Fitting an antibody to an acidic loop and its neighbouring helices

A run of aspartates and glutamates is awkward to bind, because each carboxylate buried gives up favourable contact with water. This site, on a Mu-like prophage FluMu N-terminal domain-containing protein, sets such a loop beside helices that mix charged and nonpolar side chains. Every structure and outcome here is a computer prediction, not a laboratory measurement.

Target: MTDNTVRVRVAGSQFRFDREQFTRDDTLEVLERVAAKHPNTLEPVDSDDGDEEDDDIEPIPEDELDPHPSELTVDELETRLGNVDDLELLHGILEAEQSNKKRDTAVDSITGRLAELEG

Starting antibody Fv: VH: EVQLVQSGAEVKKPGASVKVSCKASGYTSRYRFMHWVRQAPGQGLEWIGGILLSAGYSYYRRKFQGRVTMTADTSTSTVYMELSSLRSEDTAVYYCARIKKKRGKYRKGFHYWGQGTLVTVSS VL: DVQVTQSPSSLSASVGDRVTITCRSSQSLLDKNNYNSLSWYLHKPGKAPQLLIYDISNLESGVPDRFSGSGSGTDFTLTISSLQPEDFATYYCLQKYKSLYTFGQGTKVEIK

Backbone model:
Amino acid sequence: MTDNTVRVRVAGSQFRFDREQFTRDDTLEVLERVAAKHPNTLEPVDSDDGDEEDDDIEPIPEDELDPHPSELTVDELETRLGNVDDLELLHGILEAEQSNKKRDTAVDSITGRLAELEG
Amino acid sequence: EVQLVQSGAEVKKPGASVKVSCKASGYTSRYRFMHWVRQAPGQGLEWIGGILLSAGYSYYRRKFQGRVTMTADTSTSTVYMELSSLRSEDTAVYYCARIKKKRGKYRKGFHYWGQGTLVTVSS
Amino acid sequence: DVQVTQSPSSLSASVGDRVTITCRSSQSLLDKNNYNSLSWYLHKPGKAPQLLIYDISNLESGVPDRFSGSGSGTDFTLTISSLQPEDFATYYCLQKYKSLYTFGQGTKVEIK
Repeated sequence: MTDNTVRVRVAGSQFRFDREQFTRDDTLEVLERVAAKHPNTLEPVDSDDGDEEDDDIEPIPEDELDPHPSELTVDELETRLGNVDDLELLHGILEAEQSNKKRDTAVDSITGRLAELEG
Repeated sequence: EVQLVQSGAEVKKPGASVKVSCKASGYTSRYRFMHWVRQAPGQGLEWIGGILLSAGYSYYRRKFQGRVTMTADTSTSTVYMELSSLRSEDTAVYYCARIKKKRGKYRKGFHYWGQGTLVTVSS
Repeated sequence: DVQVTQSPSSLSASVGDRVTITCRSSQSLLDKNNYNSLSWYLHKPGKAPQLLIYDISNLESGVPDRFSGSGSGTDFTLTISSLQPEDFATYYCLQKYKSLYTFGQGTKVEIK
């Protein structure tokens, strides 16, 4: 006979087990009876749970962009893009460029940066 | 949960074009890339390219440049891949695929896959 | 263009064996900007590919923990610690180098 174990995720702020400290969203294997003793702190992880979530991206509004991409030449914009890795900012810049000058090389540079970071 | 549903199988003659669709059902952001992958019979998987839905901008593996066009309709969360000047070696199952972002981290790998669309090119 | 070489092209093993599959990139995937990655897939005829491992070593949800990924630089490994009958499939690595993706040629795993 083998003891049954279950994979759990720490749903509370922290959990101490087997002389280790775990924090929220850490996963570990415990005996089923250990999981049952901590129903508010440990929640079961199954194959389709927890990892199916997909976060939203909310672009920075055009009127909060500083500088606005229309204030820059394409060369200046490309230089600024090299220092930006914030996705909400990059998508905001892309939407602003497309709504205004819509310069092909600018759009290609912004989209290329996005493809390197997330795509 | 995101599901990717593709258009049905196609039979085409050499020299024709084919347009395959991929619709994301469930919640998805137009600020994401969709990728296309194919597998010819007896061959491995091959990445074709990707498109950013919000901008409709796409990029392709060099071998497909000039023959492939990807477009997006953000109002329906649908992307299209059109392959022109078809040849028998374009016979393949075509898949759309997407990565996901979870807890502020990119999970770099194709987490979501369409069911596949068989395109057959024959005389 | 960055090339990816996967080996072996096929193998036969018994249930319970440890199986190791490797991918080698022609360019280092080490990158201070975190643009690059390598992932592993299982593919069976008539089904969509299934992600096993993302970002080199992270196990995808629902994938058995007998699968593991490791490596850095140019050399990457998928390990199946104890092969099961359902693991008969073709396995692929997928490299992301900057914005471009390249699949390995595949490894067909046959169970004796």

Numbering is sequential along each chain. Binder residues carry VH or VL, and unprefixed residues belong to the target. Each mutant is made from, and compared with, the best design so far, called the reference.

Together, VH Y31S, S54A and Y106T are predicted to loosen binding. VH Y31 lies against I57, P59, H91 and E95 and hydrogen-bonds to E95, whereas serine hardly reaches the target. VH T106 gains a bond to the E118 backbone but gives up L87, and VH 54 stays marginal. Losing the two rings is a plausible, though unisolated, cause.

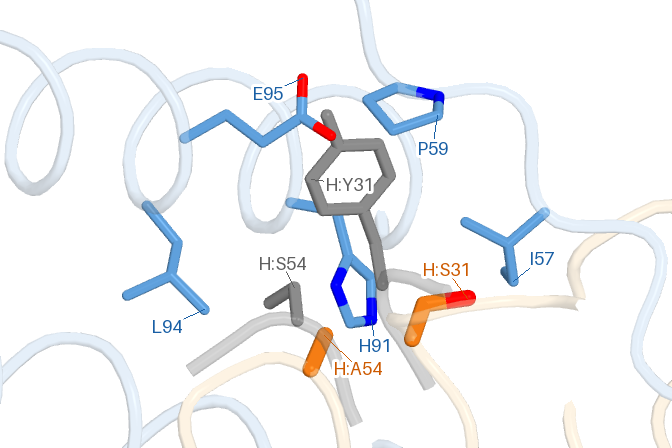
VH Y31S and S54A, with old side chains gray and new ones orange, near target I57, P59, H91, L94 and E95 in blue. Each close-up shows one of several predicted models, with close polar atoms joined by dashes; the description keeps to bonds found in a majority of the models.

The VH R32D, F33Q mutant seems, as modelled, to bind far less strongly than the reference. VH R32 normally pairs with D54, while VH F33 rests on L114, A115, E118 and G119. The mutant cannot be placed reliably, so charge repulsion and lost nonpolar contact are only inferences.

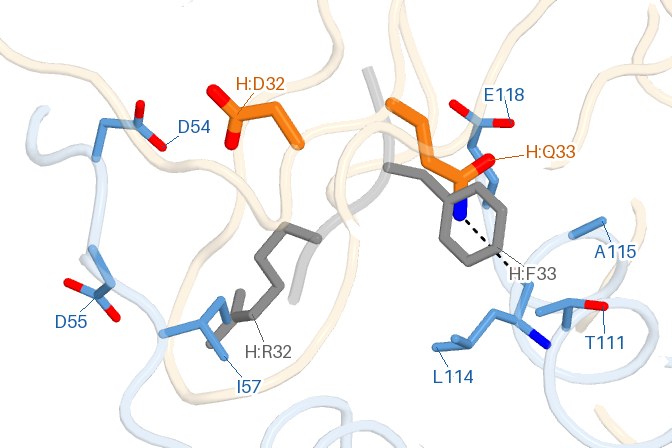
VH R32D and F33Q with target D54, D55, L114, A115 and E118.

With VH F33N and G104N, predicted recognition is far poorer. Again no dependable arrangement emerges. Since VH G104 has no stable contact to lose, suspicion falls on replacing the phenyl ring with a small amide, although the glycine could matter for loop shape.

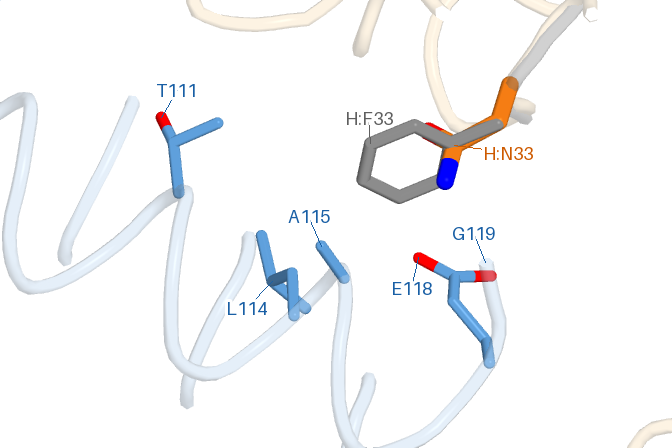
VH F33N, laid onto the earlier design's pose, with target L114, A115, E118 and G119.

The computed affinity of the VH R32Y, F33P, Y112R mutant sinks far below the reference. It removes both an arginine paired with D54 and the ring against the helix, while VH Y112 only grazes D54. Proline may also distort the backbone, but the complex is too uncertain to tell.

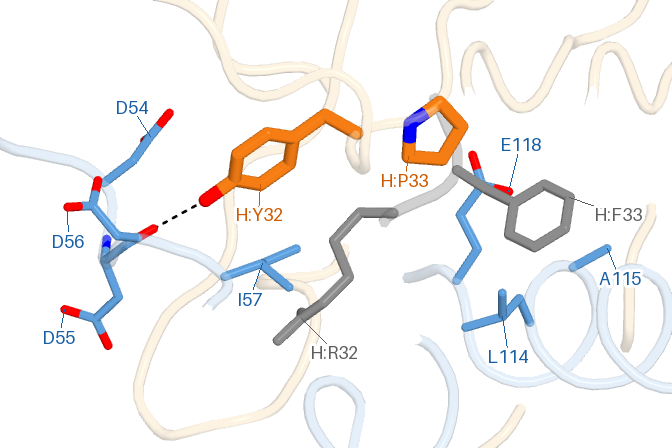
VH R32Y and F33P with target D54, D55, L114, A115 and E118.

VH K101R with VL Y35F is expected to leave the antibody better able to bind. The arginine keeps the backbone bonds to D54 and D55 and trades lysine's E88 salt bridge for contact with I57 and L87. The phenylalanine lies against R113 instead of hydrogen-bonding to it, and retains E116 and L117. Better packing at either position may explain the gain. This mutant becomes the reference.

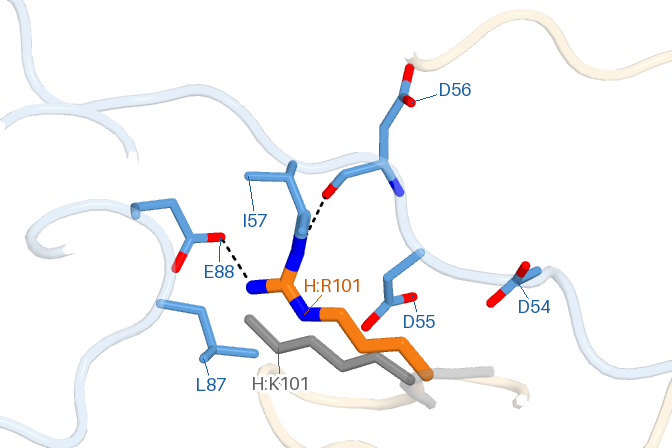
VH K101R, with the old binder laid onto the new pose, near target D54, D55, I57, L87 and E88.

Built into this reference, VH R101Q with VL E60A and K98G roughly preserves predicted binding. The pose shifts, and glutamine loses L87 but keeps I57 and the backbone bonds to D54 and D55, suggesting that charge is not essential here. Both VL positions are peripheral.

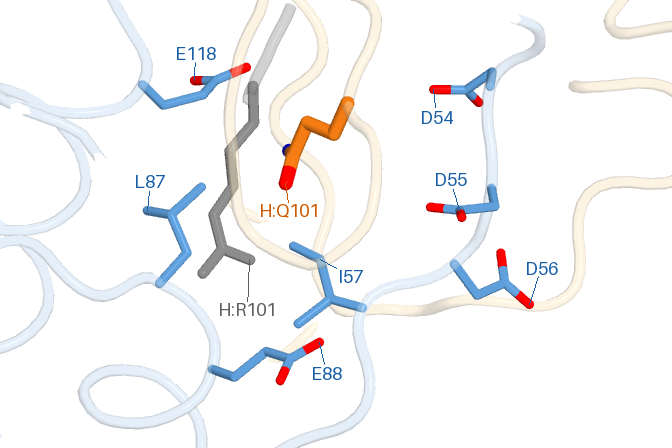
VH R101Q with target D54, D55, I57 and L87.

The mutant combining VH R30Y and S54A with VL F35K appears in the model to bind less strongly. VH 30 loses its salt bridge to E95. VL K35 finds D85 but surrenders packing against R113 and E116, so a new ion pair apparently does not cover the combined losses.

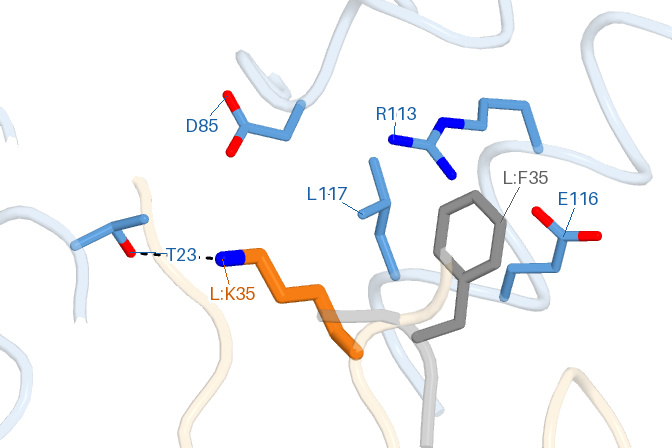
VL F35K with target D85, R113, E116 and L117.

With VH Y31F and S54T plus VL N58G, computed recognition is poorer. Phenylalanine covers the same residues as tyrosine, VH 54 still only brushes the helix, and VL 58 remains out of contact. The contacts offer no clear explanation.

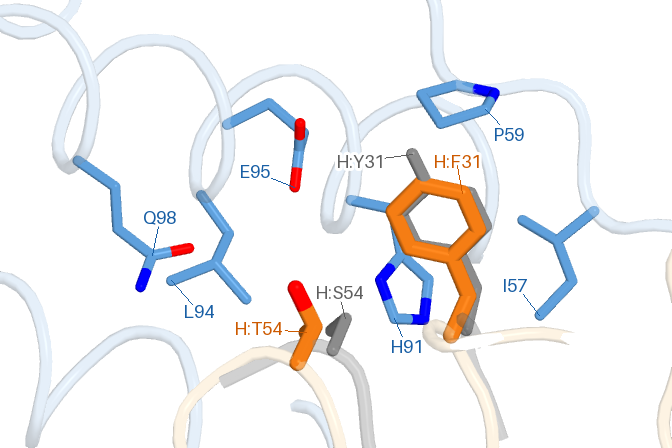
VH Y31F and S54T with target I57, P59, H91, L94, E95 and Q98.

For VH R30G and I99T, predicted affinity stays about level. The E95 salt bridge disappears and VH 99 eases away from E118, while VH R103 pairs with D49 and VH Y106 reaches L117. These gains may offset the losses. Neither change is kept.

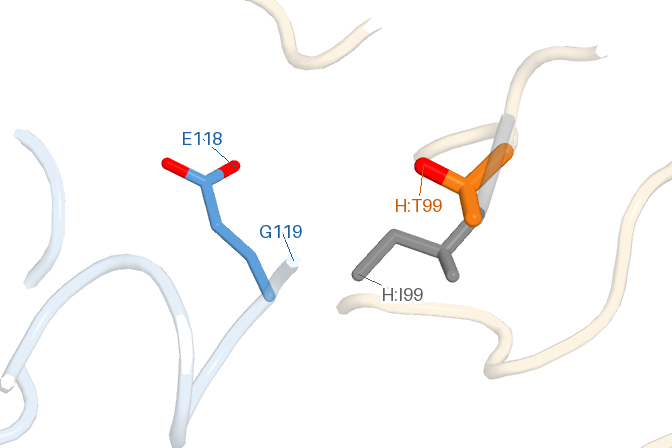
VH I99T with target E118 and G119.

VH F33M and G104Y are expected to leave the antibody less able to bind. Methionine holds A115 and E118 but loses L114 and G119, and the new tyrosine meets E43 and P44 in a shifted pose. A flexible chain may be a poor substitute for the flat ring, though the tyrosine could share the blame.

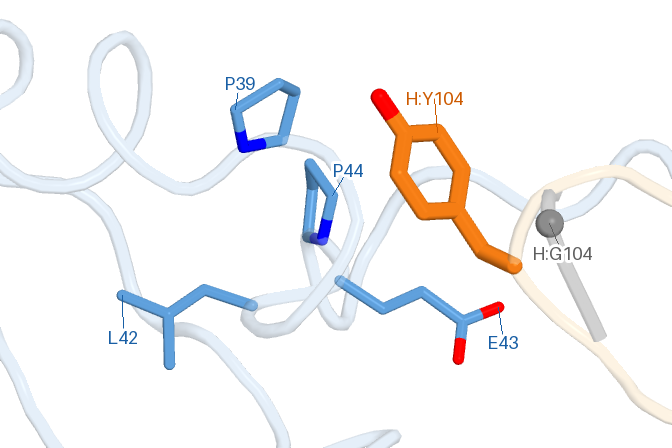
VH G104Y, with the old binder laid onto the new pose, near target P39, L42, E43 and P44.

Introducing VH S29H and K100R with VL L30S tightens predicted binding. Oddly, VH H29 and VL S30 make no lasting contact, and VH R100 only skims the acidic loop where lysine lay against E52 and D54. Elsewhere some contacts lapse, but VH T28 meets D56, VH H35 bonds to E118 and VH K108 reaches G119. The benefit may therefore be indirect. All three changes enter the reference.

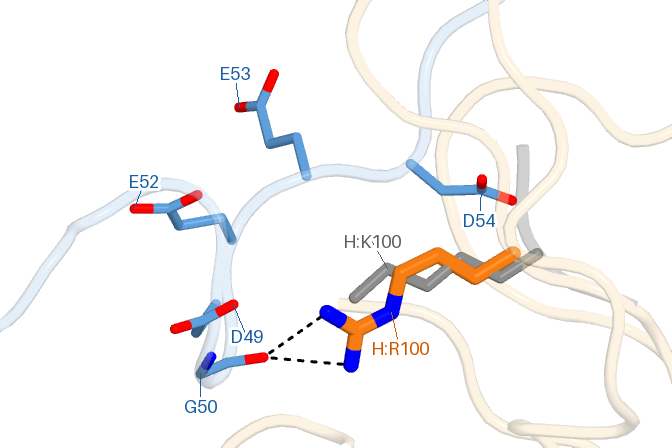
VH K100R with target D49, G50, E52, E53 and D54.

The VH R30T, H111A mutant is modelled as binding less strongly than this new reference. Threonine drops the E95 salt bridge, but that loss was tolerated in the mutant carrying VH R30G. VH 111 has no steady contact in either form, so an indirect effect is possible and the cause stays unresolved.

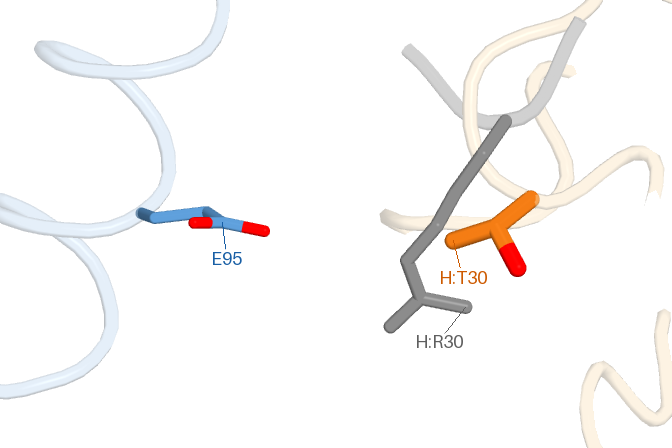
VH R30T with target E95.

With VH L52S and R100K, predicted recognition is far poorer. Serine abandons leucine's contacts with H91 and T111, and the pose shifts, with the restored lysine pairing with D51. Because earlier references carried that lysine, the missing hydrophobic side chain is the likelier cause of so large a drop.

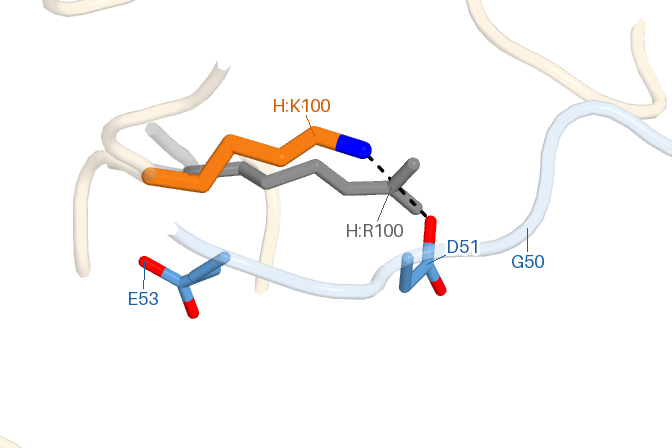
VH R100K, with the old binder laid onto the new pose, near target G50, D51 and E53.

For VH S58A with VL S37G and Y101W, computed affinity falls below the reference. VL Y101 hydrogen-bonds to E118, whereas the bulkier tryptophan lies against G119 instead. Neither serine has much contact to lose, so the missing bond is a reasonable suspect.

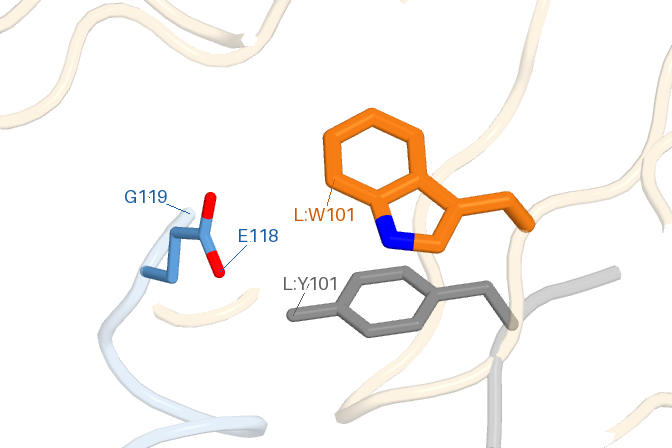
VL Y101W with target E118 and G119.

VH Y57T with VL D31S and N34P is expected to make a weaker binder. VH Y57 spans D108 and T111, but threonine reaches only T111, and VH L52 loses H91. Thinner coverage of the helices may be responsible, although the VL changes could alter their loop without touching the target.

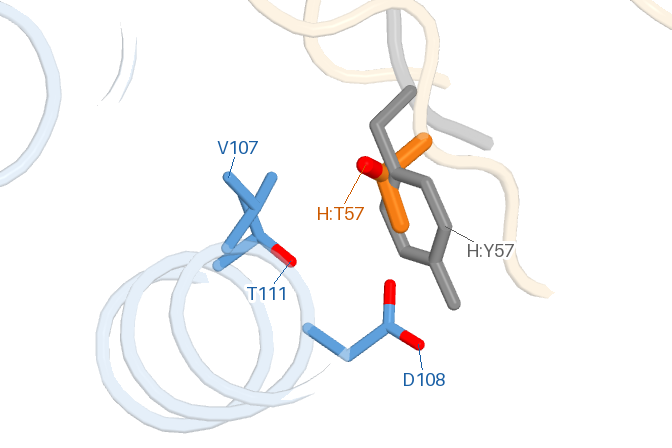
VH Y57T with target V107, D108 and T111.

Together, VH Y31T, R32H and R107K roughly preserve predicted binding. Threonine gives up P59 and E95 but hydrogen-bonds to D56, histidine loses the D54 salt bridge, and VH 107 stays peripheral. In the shifted pose, VH R98 pairs with E53 instead of D54, suggesting that the acidic loop offers alternative partners. The reference is unchanged.

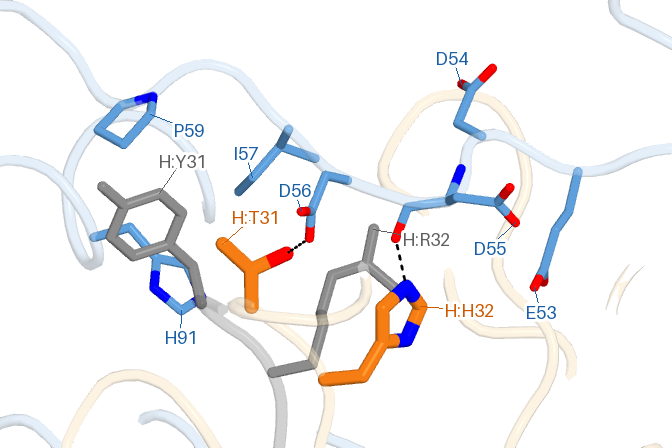
VH Y31T and R32H with target E53, D54, D56, I57, P59 and H91.

The VH I99L, R101N, R103E mutant is predicted to bind far less strongly. Leucine still meets E118, and the backbone bonds from VH 101 and 103 survive, but asparagine lacks the E88 salt bridge that arginine makes in this reference. Since glutamine was tolerated at VH 101, a plausible reading is that removing two positive charges while adding a carboxylate beside the acidic loop is too costly.

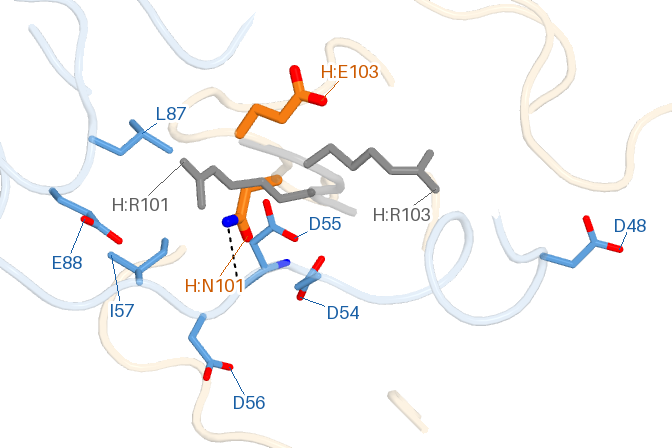
VH R101N and R103E with target D48, D54, D55, D56, I57 and E88.

The best design carries VH S29H, K100R and K101R with VL L30S and Y35F. It is predicted to bind far better than the start, through a confidently modelled interface.

Final design: VH: EVQLVQSGAEVKKPGASVKVSCKASGYTHRYRFMHWVRQAPGQGLEWIGGILLSAGYSYYRRKFQGRVTMTADTSTSTVYMELSSLRSEDTAVYYCARIRRKRGKYRKGFHYWGQGTLVTVSS VL: DVQVTQSPSSLSASVGDRVTITCRSSQSLSDKNNFNSLSWYLHKPGKAPQLLIYDISNLESGVPDRFSGSGSGTDFTLTISSLQPEDFATYYCLQKYKSLYTFGQGTKVEIK

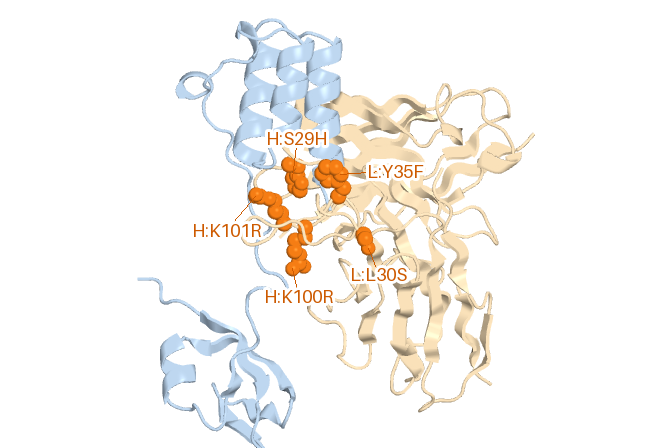
The whole final complex, with the target pale blue, the binder pale orange and side chains that differ from the start as orange spheres.

Against the helices, the predictions favor aromatic and hydrophobic side chains: VH F33 on L114 and A115, VH L52 on H91 and T111, VH Y57 on D108 and T111, VH Y106 on L87, and VL F35 on E116 and L117. At E118 they favor hydrogen-bond partners, supplied by VH H35 and VL Y101. Along the acidic loop they favor a positively charged VH 98 to 103 segment whose backbone bonds to D54 and D55.

VH R30, Y31 and R32 also carry contacts, but look replaceable when new ones compensate. The predictions argue against replacing VH F33, shrinking the other helix-facing side chains, or placing acidic residues near the target's loop. Because every mutant combines changes, each of these positional preferences remains an inference.